Reading the interface of a minibinder against 5-hydroxyisourate hydrolase

A tyrosine near the C terminus of 5-hydroxyisourate hydrolase stood out in the target site, offering a ring for packing and a hydroxyl for hydrogen bonding. It lay on a strand whose backbone was available for pairing. All structures and outcomes here were computed rather than measured, and real binding may differ.

Target sequence: MSSASDISPLSTHVLNTGDGVPAQRMTLSLHRLEPRITVWSLVTVGSTNEDGRCPGLISRDAFTPGMYKMRFETQQYWESLGQSSFYPYVEIIFTITDVDQRLHVPLLISRFSYSTYRGS

Starting 90-residue binder: GNYIDLSGETLEELAEELRRLYEAARAKGGEKLSEDEIMTMAMYFMAFYDDADLEDEEEAALARELYERLAEIFEENGIEFQFVGAFLNQ

Folding the sequences together gives this model.
């Protein structure tokens, strides 16, 4: 099988900015909106590795135009470190219109804030 | 890697490093910022924000200044940036 990094058009990177480290073993899920019935359908469930990345989020064949949601289980992550979380989870919603482009959607977290960015 | 342990930094040290990072980014002129540069600036800002006392007028003003400069740099470089911070004791 090809490596997920070789064929995945969608990537993420989760960083714990408070400690300056990757957020390891954070559970995340990817959903795609079924617009006809307004329901989020599960595409992938995974977890971040020791680099804070999650290879294999979606294959090129499955990556079709539409609205997607990436949900990060941030409360579970902070609790695993013995800390509390202000946000029970974080969701980043984005729309794909050109399936030939690659998209990187990182998440930076602290106990009281989060950010994401995308650029050229 | 490219990760920096920020847990031991004082508020002043974070602000000083942010200013240095912002000046370096502006000094590149039209050259695009790398993913690592973008990530590092965002990381330092978030560390500053997490530690700042936003009920203190001086620290809140500094946090606003540092945010606005970061947002301006990202906009100039075509970077869509979203930051969400919790407000404690506002």
């Amino acid at each position: 099988m090809s490596s997920a990094s070789d064929i995945s058009p969608l990537s993420t990177h989760v960083l714990n900015t408070g400690d300056g480290v990757p957020a390891q073993r954070m559970t995340l899920s990817l959903h795609r909106l079924e617009p006809r019935i307004t329901v989020w359908s599960l595409v992938t469930v995974g977890s971040t590795n020791e680099d804070g990345r999650c290879p294999g989020l979606i294959s090129r064949d499955a990556f079709t135009p539409g609205m997607y949601k990436m949900r990060f289980e941030t409360q579970q992550y902070w609790e695993s470190l013995g800390q509390s979380s202000f946000y029970p989870y974080v969701e980043i919603i984005f729309t794909i219109t050109d399936v030939d482009q690659r998209l990187h959607v990182p998440l930076l977290i602290s106990r009281f804030s989060y950010s994401t960015y995308r650029g050229s | 890697g490219n990760y920096i342990d920020l847990s031991g930094e004082t508020l002043e040290e974070l602000a000083e490093e942010l200013r240095r990072l912002y000046e370096a980014a502006r000094a590149k002129g039209g050259e695009k910022l790398s993913e690592d540069e973008i990530m590092t600036m965002a990381m330092y800002f978030m560390a500053f924000y997490d530690d700042a006392d936003l009920e203190d007028e001086e620290e809140a003003a500094l946090a606003r200044e540092l945010y606005e400069r970061l947002a301006e740099i990202f906009e100039e470089n075509g970077i869509e940036f979203q930051f969400v911070g919790a407000f404690l004791n506002q």

The binder's strand paired with target Tyr114 and Thr116, while its second helix lay across target Leu15, Thr17, Leu108 and Tyr117. Each design was made from, and compared with, the best so far, called the reference.

Phe81→His, in the binder's strand, was predicted to be deleterious. Phenylalanine had rested against target Ser115, whereas the variant could not be placed reliably. A more polar ring probably suited this position poorly.

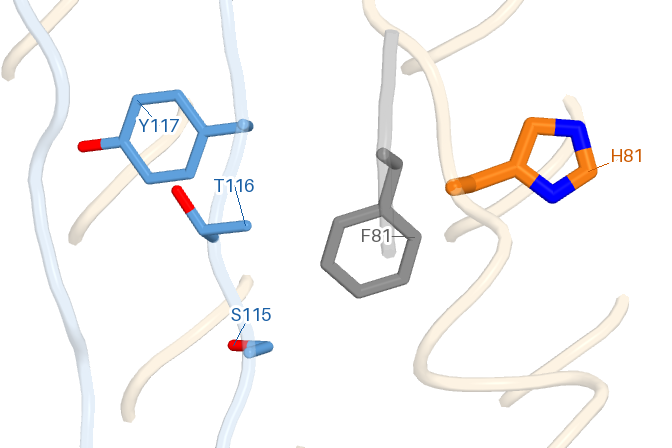
Phe81→His overlaid on the reference pose, with the old side chain gray, the new one orange and target Ser115, Thr116 and Tyr117 blue. The close-ups each come from a single predicted structure, whose polar contacts are dashed; a bond that most other predictions lack is treated as absent in the text.

Gly1→Ser + Ala42→Val + Met43→Arg + Val84→His came out ahead in the prediction and became the reference. In the helix, Ala42 had only grazed target Leu108, but valine packed against both Leu108 and Tyr117, plausibly filling a hydrophobic gap. Arg43 loosened the contact with target Thr17. His84 kept the backbone pairing with target Tyr114 but lost the packing on Tyr87, and position 1 made no lasting contact. No single substitution could be credited.

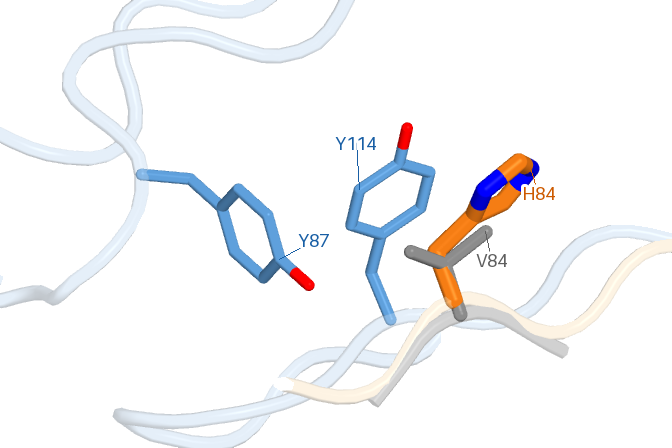
Val84→His beside target Tyr87 and Tyr114.

For Val42→Leu + Met46→Phe + Asp50→Phe + Phe83→Ile, the predicted effect was strongly negative. Binder Met46 had nestled among target Leu108, Ile109, Ser113 and Tyr114, and Asp50 had hydrogen-bonded to target Ser110. No dependable binding mode remained, perhaps because three larger side chains crowded one helix face.

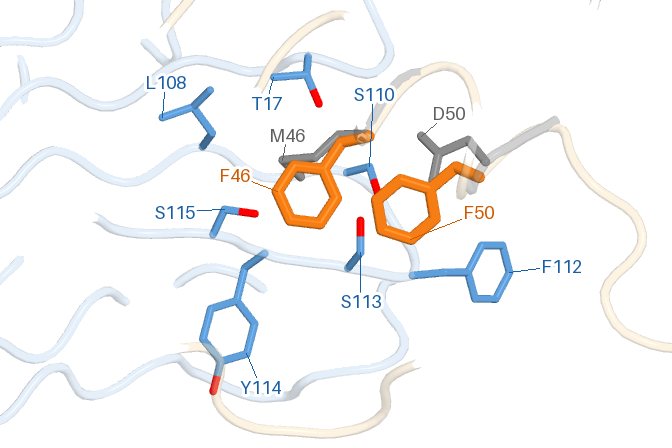
Met46→Phe and Asp50→Phe overlaid on the reference pose, near target Leu108, Ser110 and Ser113.

Ile4→Val + Met39→Ile + Phe81→Asn + Gln82→Tyr was computed to be very unfavorable. Met39 had touched target Leu15, and Gln82 had paired with target Thr116. The variant's placement was uncertain, so damage to the helix and strand could not be separated.

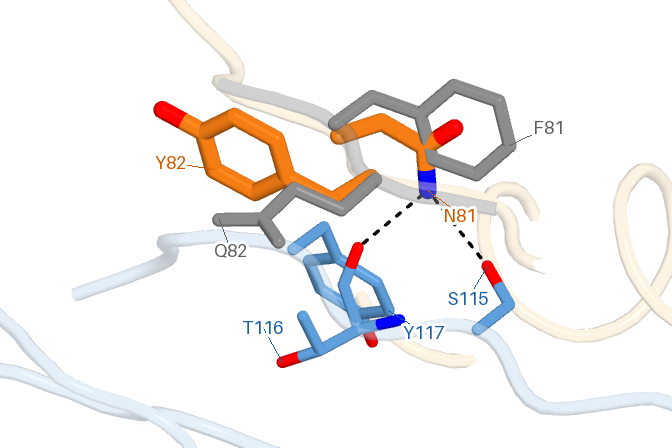
Gln82→Tyr and Phe81→Asn with target Ser115, Thr116 and Tyr117.

Phe83→Trp made the design less likely to bind, by the model. This strand position still packed against target Ser113, but binder Val42 lost its contact with target Tyr117. The larger ring may have nudged the helix.

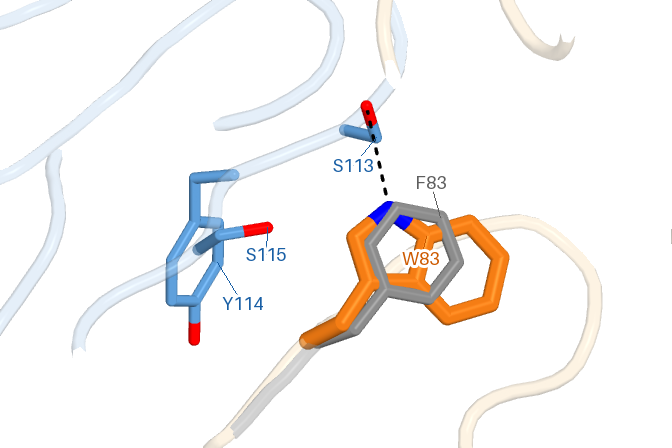
Phe83→Trp facing target Ser113, Tyr114 and Ser115.

Glu80→Gln + His84→Tyr came out far behind in the prediction. Glu80, just before the strand, had formed a backbone hydrogen bond and a salt bridge with target Arg118, and His84 had paired with target Tyr114. The variant had no well-defined docking. Either the lost charge or the bulkier ring could have been responsible.

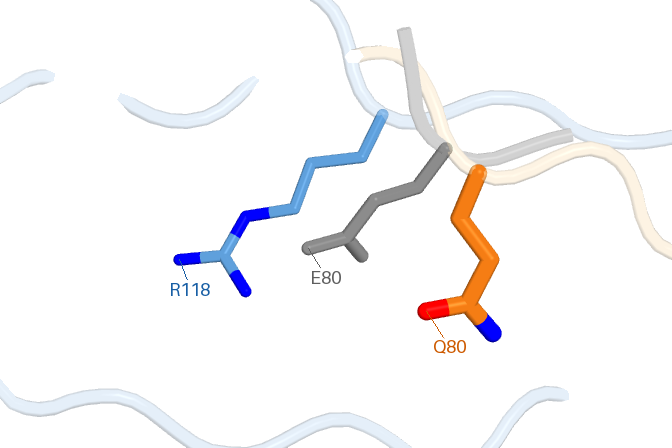
Glu80→Gln overlaid on the reference pose, next to target Arg118.

Phe83→Val had a negative predicted effect. Valine gave up the packing on target Ser113 and only brushed Tyr114 and Ser115. Binder Met46 and Asp50 gained contacts, while Lys32 lost a hydrogen bond to target Ser120. With a larger and a smaller residue both behind, phenylalanine seemed well matched to the space.

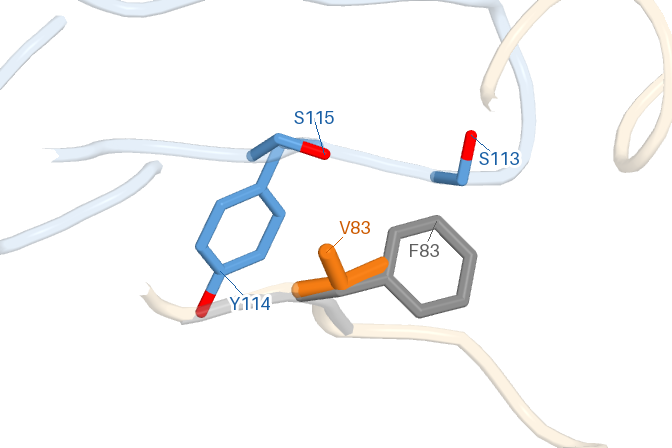
Phe83→Val facing target Ser113, Tyr114 and Ser115.

Gly85→Ser was predicted to be highly beneficial and was carried forward. Glycine, at the end of the strand, had scarcely met the target. Serine made a backbone hydrogen bond to target Tyr87, and both packed against and hydrogen-bonded to target Ser113. These contacts may have helped, as may a less flexible backbone.

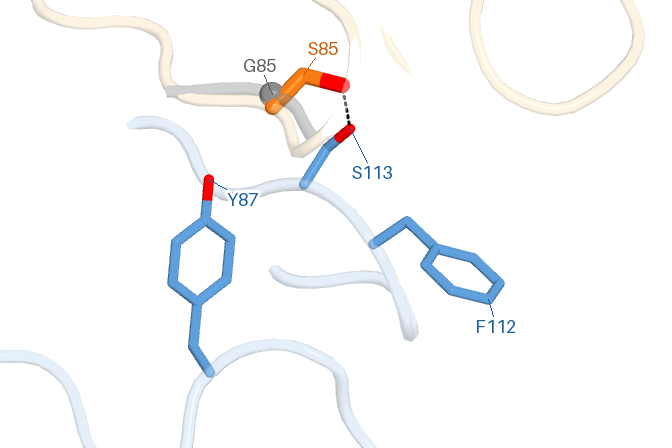
Gly85→Ser among target Tyr87, Phe112 and Ser113.

With Leu6→Ala + Met46→Phe + Ala86→Ile + Phe87→Leu, binding became much less likely, by the model. Binder Ala86 and Phe87 had both lain against target Phe112, and Met46 had been central to the helix contact. As in the earlier design containing Phe46, no reliable complex emerged, which cast suspicion on that rigid ring without isolating it.

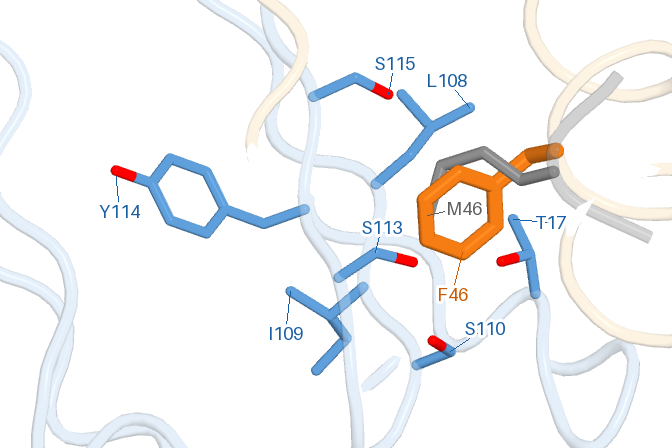
Met46→Phe amid target Thr17, Leu108, Ile109, Ser113 and Tyr114.

Glu76→Lys was predicted to be neutral and was not kept. Neither side chain at this position in the third helix made steady contact with the target, which probably explained why reversing the charge mattered so little.

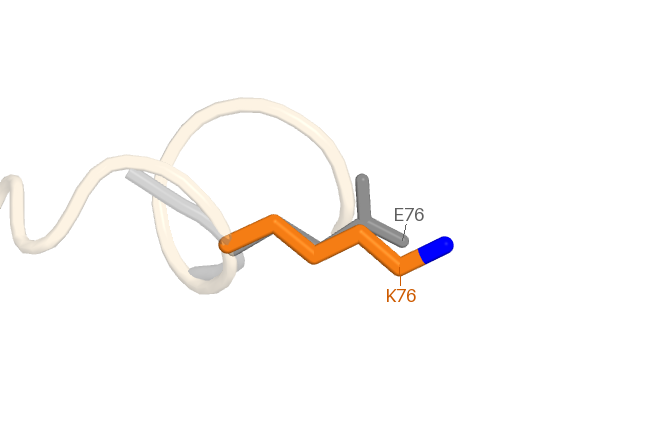
Glu76→Lys, with no target residue near enough to draw.

Ile38→Ala + Asp50→Asn was computed to be favorable and gave the new reference. Alanine still touched target Tyr117, and binder Met39 gained packing on target Pro106 and Leu108, perhaps because the trimmed helix could settle differently. Position 50 exchanged its hydrogen bond to target Ser110 for bonds to the backbone and side chain of Thr17. Binder Glu35 now packed against target His104 instead of hydrogen-bonding to it. Ser85 lost its contacts with target Ser113, suggesting that they were dispensable.

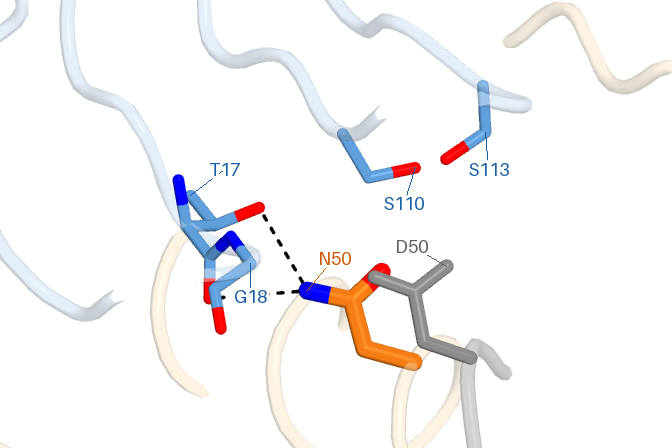
Asp50→Asn near target Thr17, Gly18, Ser110 and Ser113.

The predicted effect of Glu35→Met + Met39→Leu + Arg43→Val + His84→Met was sharply negative. Met35 lost the hydrogen bond to target Tyr117, Leu39 no longer reached target Leu15 or Pro106, and Val43 only skimmed target Leu108. Met84 preserved the strand pairing, so the helix substitutions were the likelier cause.

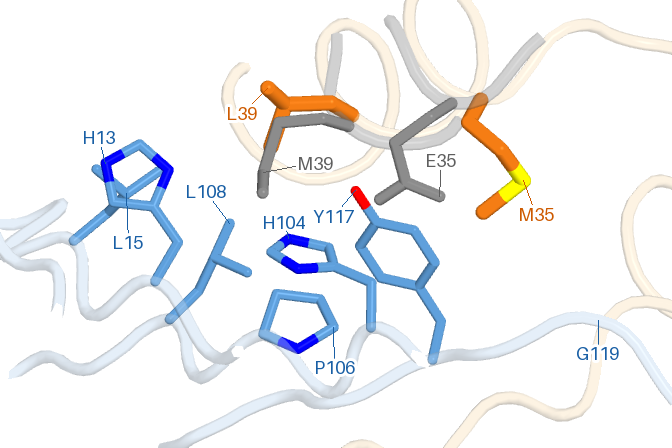
Met39→Leu and Glu35→Met with target Leu15, His104, Pro106, Leu108 and Tyr117.

Glu35→Ala + Ala38→Asn + Arg43→Gln + Phe87→Met fell far behind in the prediction. Ala35 lost the packing on target His104 and the hydrogen bond to Tyr117, while the other three positions kept their partners. That pointed to the missing glutamate, although a polar Asn38 against the target's tyrosine might also have been costly.

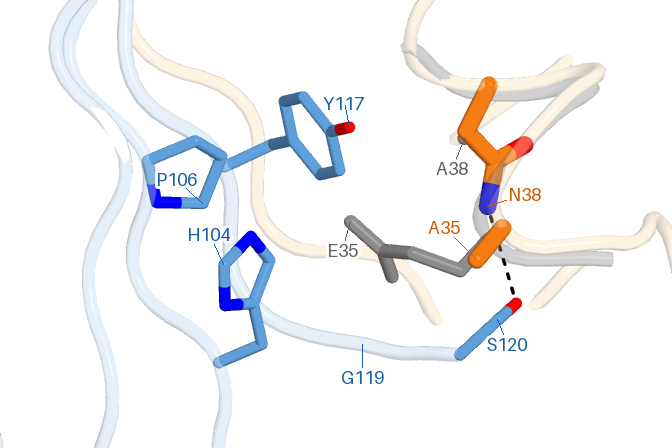
Glu35→Ala and Ala38→Asn near target His104, Pro106 and Tyr117.

Tyr3→Phe + Phe81→Gln was predicted to be severely deleterious. Tyr3, in the binder's opening loop, had covered target Leu15, Gly20, Val21 and Pro22, and Phe81 by now touched target Tyr117. Again a polar residue at position 81 came with an uncertain placement, though the lost hydroxyl at position 3 could have contributed.

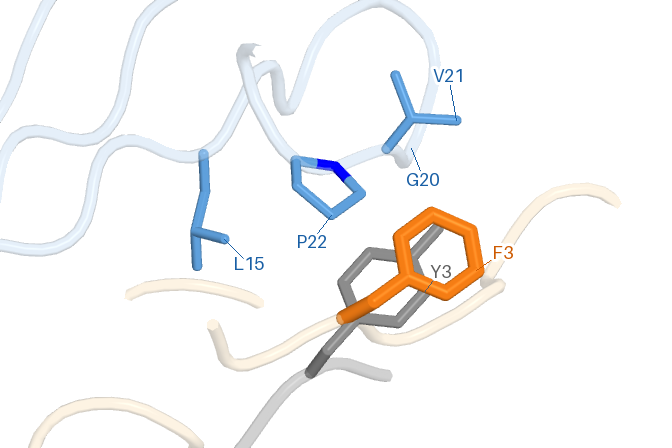
Tyr3→Phe overlaid on the reference pose, by target Leu15, Gly20, Val21 and Pro22.

Glu35→Asp + Asn50→Asp + Phe83→Asn + His84→Glu was computed to be highly unfavorable. Asp35 still bonded to target Tyr117 but lost His104, Asp50 returned from target Thr17 to Ser110, and binder Met39 left target Leu108. Asn83 traded packing for hydrogen bonds to target Tyr114 and Ser115, and Glu84 kept the pairing. The new polar contacts apparently did not offset the losses.

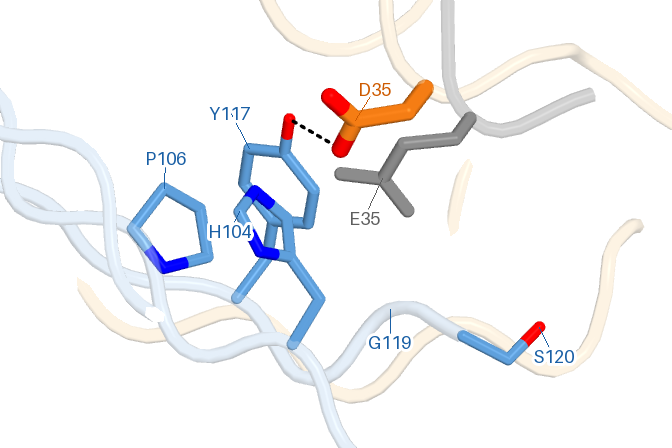
Glu35→Asp beside target His104, Pro106 and Tyr117.

Tyr3→His + Glu35→Asp + Val42→Thr + Tyr49→Leu left the design far less likely to bind, by the model. His3 made only glancing contact around target Val21, as did Leu49 at target Ser113. Thr42 lost target Tyr117, and Asp35 shifted from target His104 toward Gly119 and Ser120. Packing that thinned in several places probably added up.

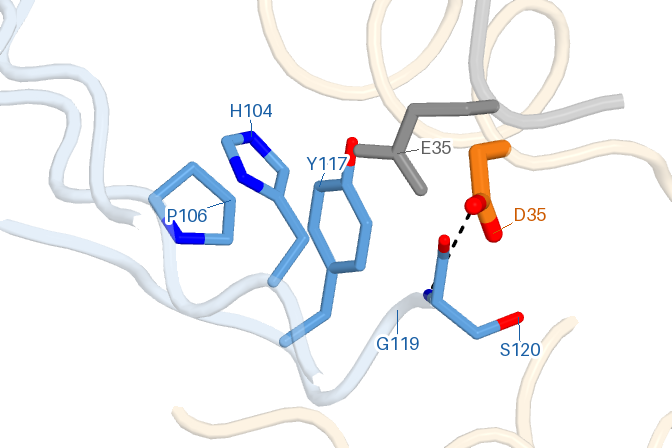
Glu35→Asp with target His104, Tyr117, Gly119 and Ser120.

The best design carried Gly1→Ser + Ile38→Ala + Ala42→Val + Met43→Arg + Asp50→Asn + Val84→His + Gly85→Ser. It came out far ahead of the start in the prediction, with a confidently modelled interface.

Final sequence: SNYIDLSGETLEELAEELRRLYEAARAKGGEKLSEDEAMTMVRYFMAFYNDADLEDEEEAALARELYERLAEIFEENGIEFQFHSAFLNQ

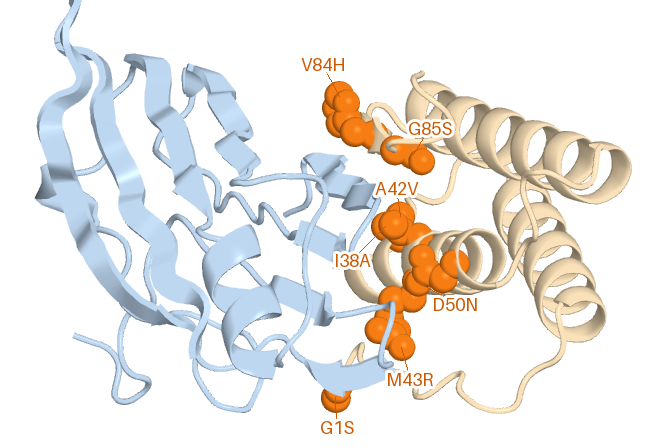
The final complex, with the target pale blue, the binder pale orange and side chains that differ from the start as orange spheres.

The predictions favored a binder whose positions 80, 82, 84 and 86 paired through the backbone with target Arg118, Thr116, Tyr114 and Phe112. Along that stretch, single substitutions supported phenylalanine at 81 and 83, and serine over glycine at 85. Evidence elsewhere came only from combinations. In the binder's helix it favored Glu35 reaching target His104 and Tyr117, compact nonpolar Ala38 and Val42 against that tyrosine, long flexible Met39, Arg43 and Met46 over target Leu108, and Asn50 bonding to target Thr17. Binder Tyr3 covered the patch around target Val21. The predictions disfavored polar residues at 81, a change of size at 83, and combinations that put phenylalanine at 46 or replaced Glu35.